# Mutating a minibinder against a bacterial nucleotidyl transferase domain

The target was a bacterial protein containing a polymerase nucleotidyl transferase domain: MNKSEIIEILKTLKPQYQQEGMNIVGLFGSFARGEEKSDSDVDIVYEIEKGKTFSMFKYLKYLADLEKSLQHKVDLVRAETIKTDLKPYIYKDMIYV

The starting design was an 83-residue, four-helix minibinder: MTRLERRFRRLAASGDPRDGREAHAIVVRQVALVYARLGDAADRRRFLRAMAVFLSRPGRIDVRAFDRAFESFIDERDRRRLQ

Structure prediction before any mutation:
Amino acid sequence: MNKSEIIEILKTLKPQYQQEGMNIVGLFGSFARGEEKSDSDVDIVYEIEKGKTFSMFKYLKYLADLEKSLQHKVDLVRAETIKTDLKPYIYKDMIYV
Amino acid sequence: MTRLERRFRRLAASGDPRDGREAHAIVVRQVALVYARLGDAADRRRFLRAMAVFLSRPGRIDVRAFDRAFESFIDERDRRRLQ
Repeated sequence: MNKSEIIEILKTLKPQYQQEGMNIVGLFGSFARGEEKSDSDVDIVYEIEKGKTFSMFKYLKYLADLEKSLQHKVDLVRAETIKTDLKPYIYKDMIYV
Repeated sequence: MTRLERRFRRLAASGDPRDGREAHAIVVRQVALVYARLGDAADRRRFLRAMAVFLSRPGRIDVRAFDRAFESFIDERDRRRLQ
């Protein structure tokens, strides 16, 4: 599975997650750069809608759903946690959904 | 909200000690699932430390504190990984 296939799946899932207050922002990391290996994780940036709770239940559900759809381990990164000085390096290669 | 999350929140708000014990059992299961997904021993140790108060006391769960503790753990872990 390559970055183009991952992006199409994420685009399909995005509206469902937005209804729950989770916005899929984009793909970064080795898949976004075309440098993935067979055991590479799919690195995804997401954000939580203001006023919504980020719960362990939602986290586990979203991880399970994404991993099933993408057939890879998924690494979710919350956009709000990315340090301002690191944002250019992460977002430079990011493919937005 | 998932069906399990709705049930947990209802049980935790009930005030009935039996419902409190059931809510606690749900916490234990969810914590175990996150723990299993953490691949790093240091993250696992930090996670259990963050969850300790919720694991050690069957009965009434402070739901807001539980949500905040998990959110704080994830935020700290993400910051460490992205340095």

The site centered on the target's helical residues M56, F57, Y59 and L60, just after a loop bearing T53, F54 and S55. Binder helices 1 and 2 met the helical face, while helix 4 ran past the loop toward the target's strand from D75 to R78. All structures were computer models, and the effects on binding were predicted from them rather than measured.

Each mutant was built from, and compared with, the working design, meaning the best one up to that point.

## Beside the target's F54 and Y59

R9T+I74L gave a better predicted binder. Threonine gave up the faint contact of R9 with target S55, while leucine, like isoleucine, rested against target F54 and Y59. Nearby, binder E71 gained a hydrogen bond to the target's F54 backbone, and binder D67 reached target S55. Leucine may have fitted the aromatic rings better, though neither mutation was tested alone. Both entered the working design.

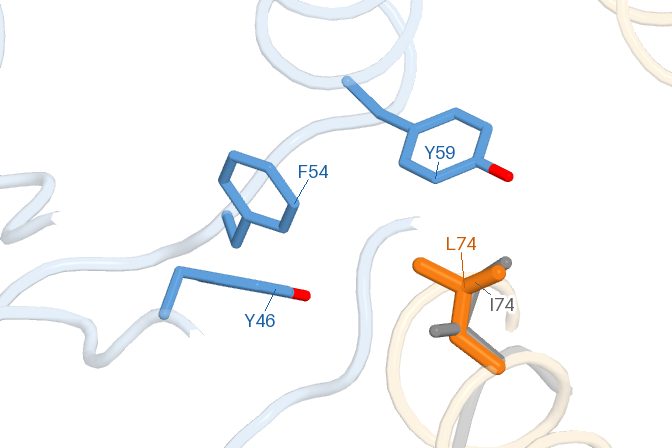
I74L beside target Y46, F54 and Y59, with the old side chain gray, the new one orange and target residues blue. Here and below, any dashes link polar atoms that lie close in one sampled model; the text follows the consensus of the predictions, so the two can differ.

## Around the target's M56 and F57

E5I+V31T was predicted to be detrimental to binding. In helix 1, isoleucine kept the contact with target F57 but could not replace the glutamate's hydrogen bond to target S55. In helix 2, the more polar threonine only grazed target M56. Either loss could have contributed, and the pair was dropped.

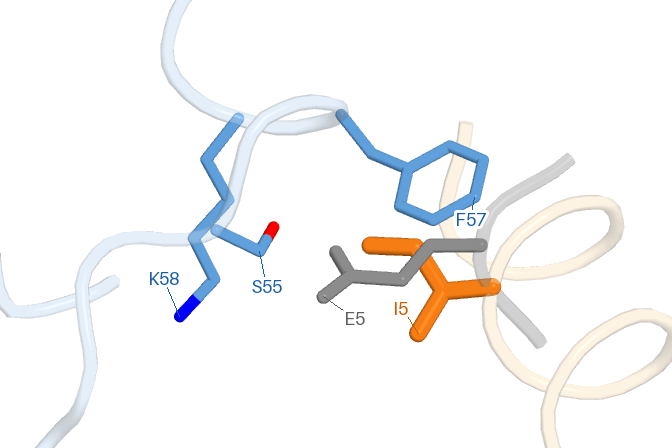
E5I with target S55, F57 and K58.

F8L+V34Y was expected to be a poorer binder than the working design. Leucine still met target F57, and tyrosine added target Y59 to the valine's partners, M56 and L60. However, binder Q30 and V31 lost hold of target M56, and Q30 of L60 too. The large ring may have displaced its neighbors.

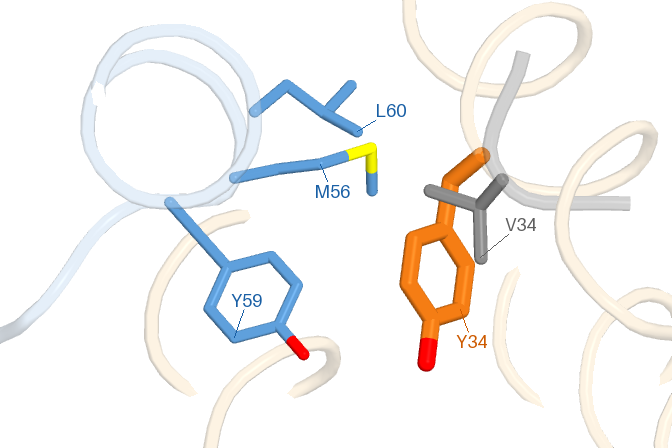
V34Y with target M56, Y59 and L60.

With V31T+F47L, modelled binding was about the same, so the working design stood. Both positions, in helices 2 and 3, largely withdrew from target M56, which suggested that these contacts were dispensable. It also made E5I the likelier cause of the earlier E5I+V31T setback.

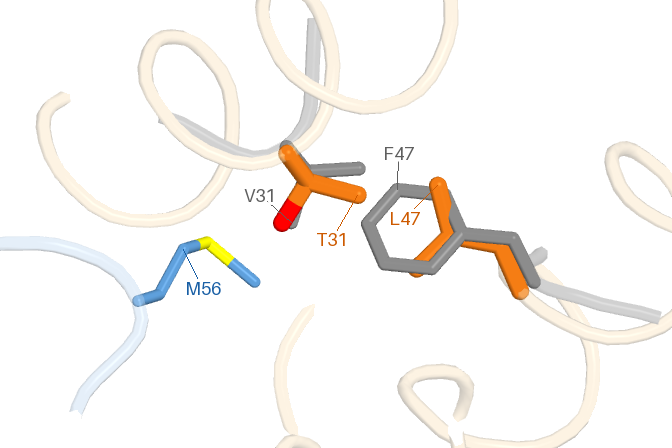
V31T+F47L near target M56.

With L33M+F70R, predicted affinity fell sharply. Binder L33 had touched target L60, and F70 in helix 4 had covered target S55, M56 and Y59. The mutant could not be placed reliably on the target, leaving its contacts unknown. A charge in that largely nonpolar spot was a plausible cause, although L33M could not be cleared.

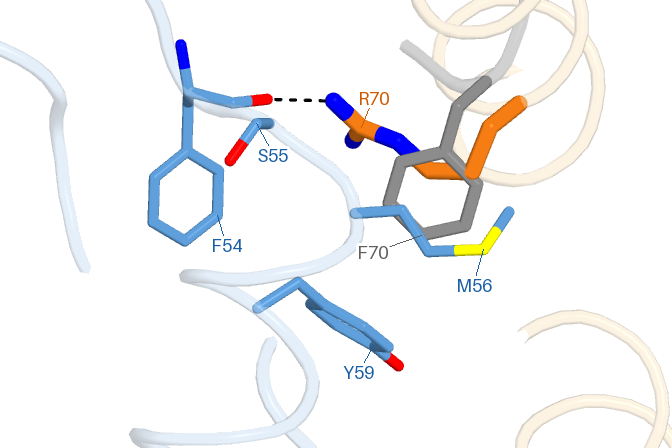
F70R with target F54, S55, M56 and Y59.

## The binder's C-terminal end

R77Y+L82Y brought no clear change in predicted binding and was not kept. Tyrosine 77 forfeited a salt bridge with target D75. In the binder's tail, tyrosine 82 exchanged target I82 for F28 and V77 while retaining I90. New nonpolar contact may have offset the lost charge pair, or both changes may have mattered little.

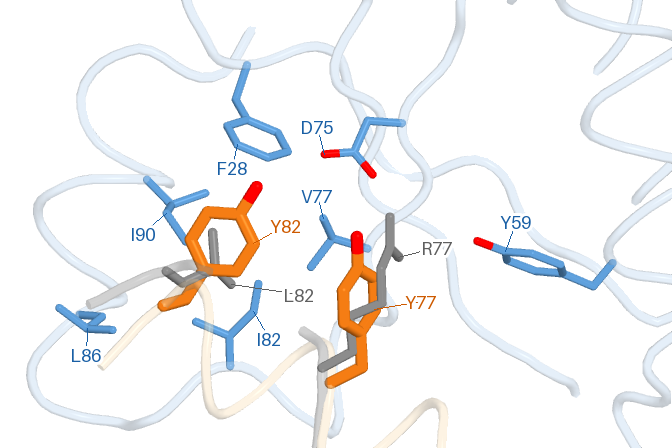
R77Y+L82Y with target residues including F28, D75, V77, I82 and I90.

R81P+L82K was predicted to harm binding. Binder R81 had paired with target D75, and L82 had lain against target I82 and I90, but neither replacement found a steady partner. Proline cannot form a salt bridge and tends to disturb helices, while lysine is a poor match for isoleucines.

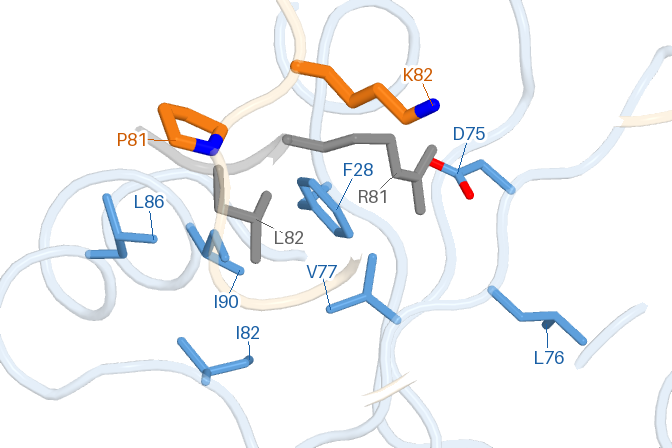
R81P+L82K with target residues including D75, I82 and I90.

M1W+D78Y was predicted to bind less well than the working design. Tryptophan, like the methionine before it, only skimmed the target. Tyrosine traded a hydrogen bond to the target's R78 backbone for contact with target F28, V77 and I90. New salt bridges appeared elsewhere while some other contacts lapsed, so the contacts did not clearly explain the decline.

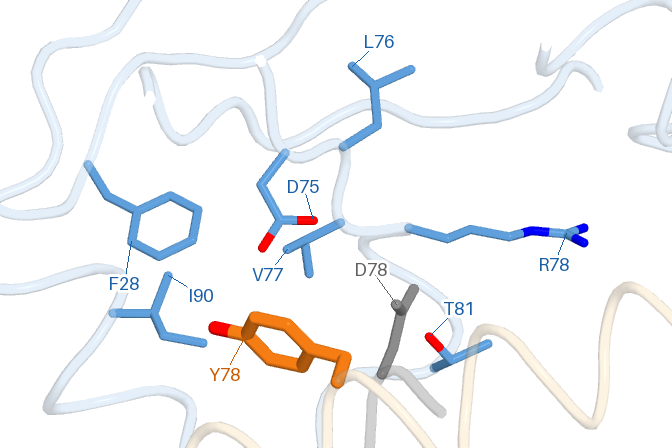
D78Y with target residues including F28, V77, R78 and I90.

## Helix 4 along the target's loop and strand

With F66I+D67Q, binding was expected to be compromised. The smaller isoleucine scarcely reached target M56, which the phenylalanine had covered. Glutamine left target S55 and only brushed T53. Helix 4 thus appeared to loosen at neighboring positions.

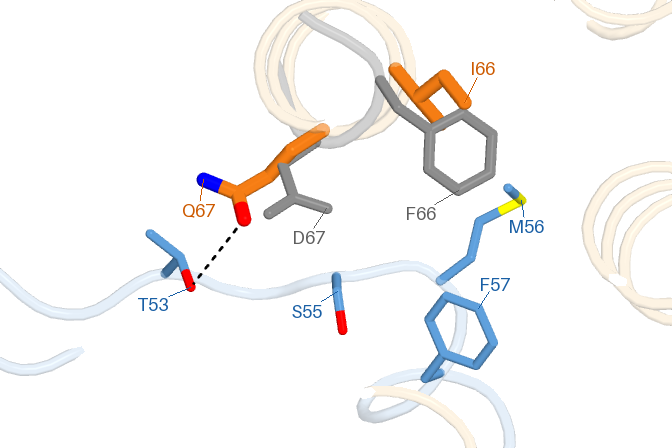
F66I+D67Q with target T53, S55, M56 and F57.

With F70Y+E71P, predicted affinity dropped steeply, and no dependable bound arrangement emerged. Binder E71 had touched target T53 and F54, hydrogen-bonded to the F54 backbone and formed a salt bridge with target R78. Proline could supply neither polar interaction and may have kinked helix 4. The share owed to the added hydroxyl at position 70 remained unknown.

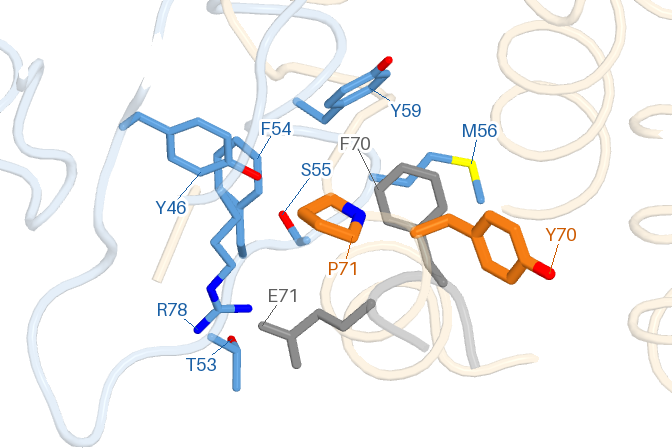
F70Y+E71P laid onto the working design's pose, with target residues including T53, F54, M56, Y59 and R78.

E71D+R81K made a worse predicted binder, even though both charges were preserved. Lysine still paired with target D75, and aspartate with target R78. But aspartate, one carbon shorter than glutamate, lost the contacts with target T53 and F54, including the backbone hydrogen bond. Reach therefore seemed to matter as well as charge.

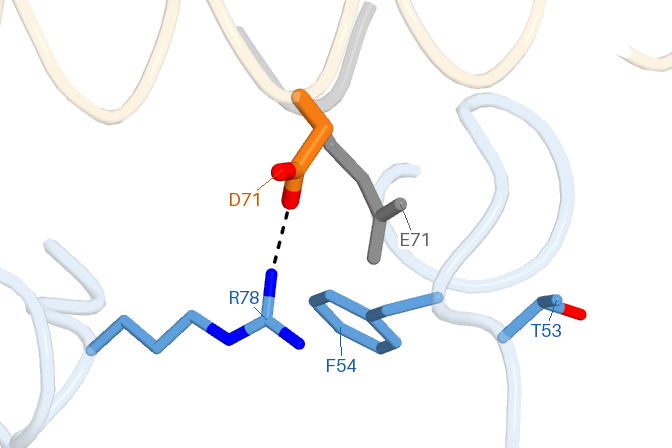
E71D with target T53, F54 and R78.

E71D+L74E was predicted to be strongly detrimental. Aspartate again kept only its salt bridge, and glutamate 74 stayed against target Y59 but lost F54. Since this mutant fared worse than E71D+R81K, the extra damage probably came from putting a charge where leucine had met aromatic rings.

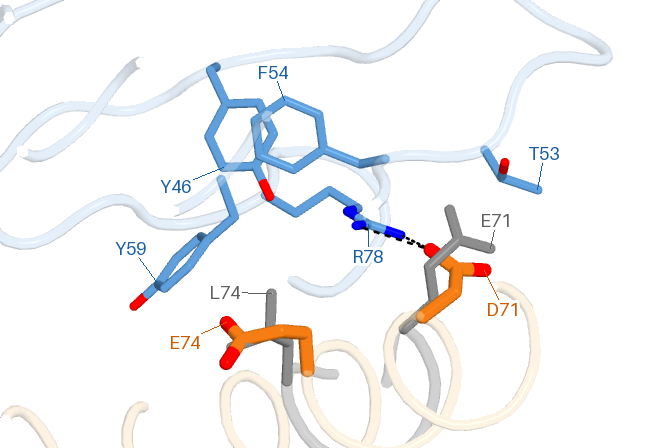
E71D+L74E with target Y46, T53, F54, Y59 and R78.

F70W+D78T was expected to be a better binder, and it became the working design. Tryptophan preserved the contacts with target S55, M56 and Y59 and added a hydrogen bond to the target's F54 backbone, which its ring NH can donate and phenylalanine cannot. Threonine exchanged the hydrogen bond to the target's R78 backbone for contact with target V77, and binder R79 reached target K83. Either mutation could have supplied the gain.

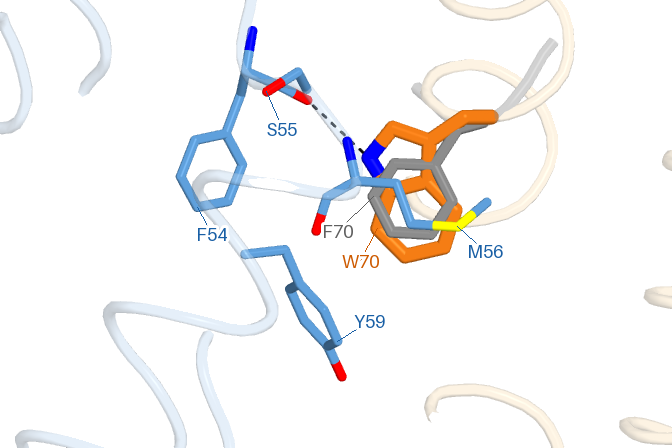
F70W with target F54, S55, M56 and Y59.

With F66I+D75S, modelled binding was severely compromised. Isoleucine again retreated from target M56. Serine still touched target T81, but binder R79 now sat close to the like charge of target K83. Removing the binder's acidic D75 may have left this positive region poorly balanced, adding to any cost of F66I.

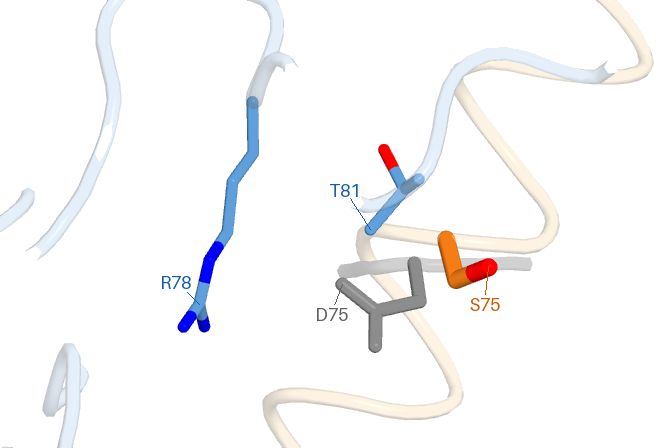
D75S with target R78 and T81.

## The target's helical face and its borders

With L4F+F8L, predicted affinity fell. Both helix 1 positions still contacted target F57, although binder Q30 lost target L60. The contacts offered little explanation, but both mutants containing F8L had declined, hinting that target F57 was better served by an aromatic partner at position 8.

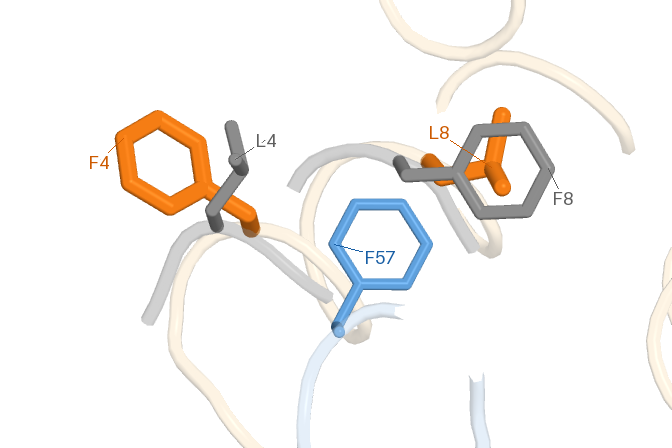
L4F+F8L beside target F57.

V34A+E71T yielded a poorer predicted binder. Alanine still touched target M56 and L60, though with less bulk, and binder L33 slipped off L60. Threonine lost the glutamate's hydrogen bond to the target's F54 backbone and its salt bridge with target R78. Binder D75 took up that salt bridge, apparently without making up the loss.

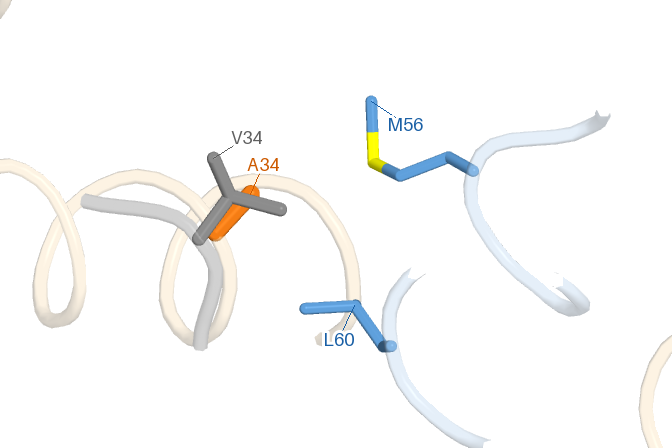
V34A with target M56 and L60.

L33R+W70F was predicted to hurt binding and was discarded. Arginine kept contact with target L60 but brought a charge alongside it. Restoring phenylalanine removed the hydrogen bond to the target's F54 backbone, and binder L74 lost F54 as well. This fitted a benefit from tryptophan, although L33R prevented a clean test.

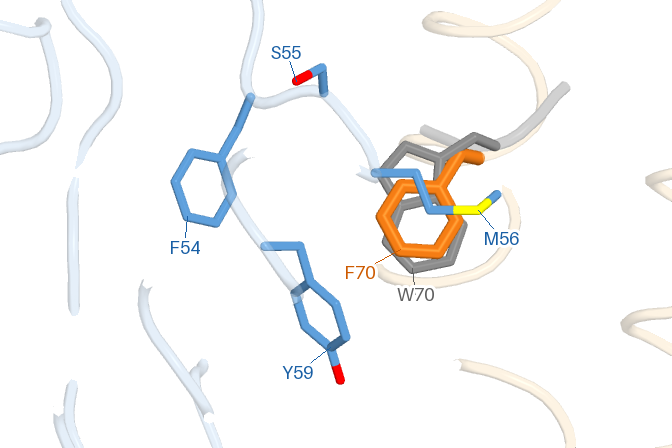
W70F with target F54, S55, M56 and Y59.

## What this target wants from a binder

The best design carried R9T+F70W+I74L+D78T and was predicted, with a confidently modelled interface, to bind better than the start: MTRLERRFTRLAASGDPRDGREAHAIVVRQVALVYARLGDAADRRRFLRAMAVFLSRPGRIDVRAFDRAWESFLDERTRRRLQ

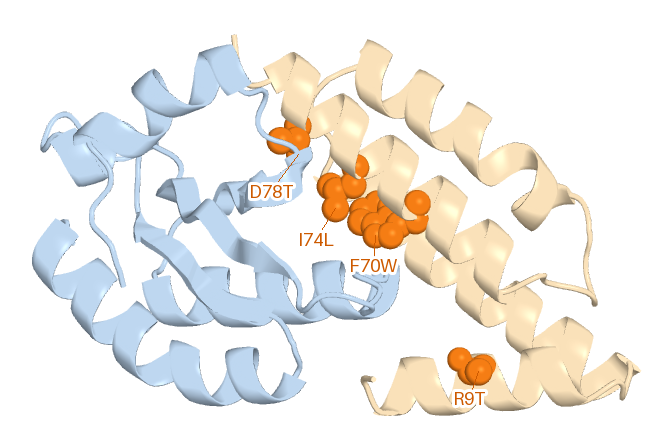
The final complex, with the target pale blue, the binder pale orange and the side chains that differ from the start as orange spheres.

Because mutations came in pairs, preferences at single positions remain inferences. The predictions favored nonpolar cover for the target's helical face: binder F8 against target F57, F66 against M56, and medium-sized L33 and V34 against L60. Along helix 4 they favored tryptophan at 70, which combined a broad ring with a hydrogen bond to the target's F54 backbone, and leucine at 74 against target F54 and Y59.

Around that core, the models favored glutamate at 71, long enough to reach both the target's loop and its R78, and glutamate at 5 for target S55. They also supported keeping aspartate at 75, a positive side chain at 81 facing target D75, and leucine or tyrosine at 82 near target I90. Binder positions 31, 47 and 77 appeared more tolerant.

The predictions argued against charges at binder positions 33, 70, 74 and 82, prolines in helix 4, smaller side chains at 8, 66 and 71, and a much larger or smaller one at 34. Added bulk looked most promising where it preserved neighboring contacts and met a polar partner on the target.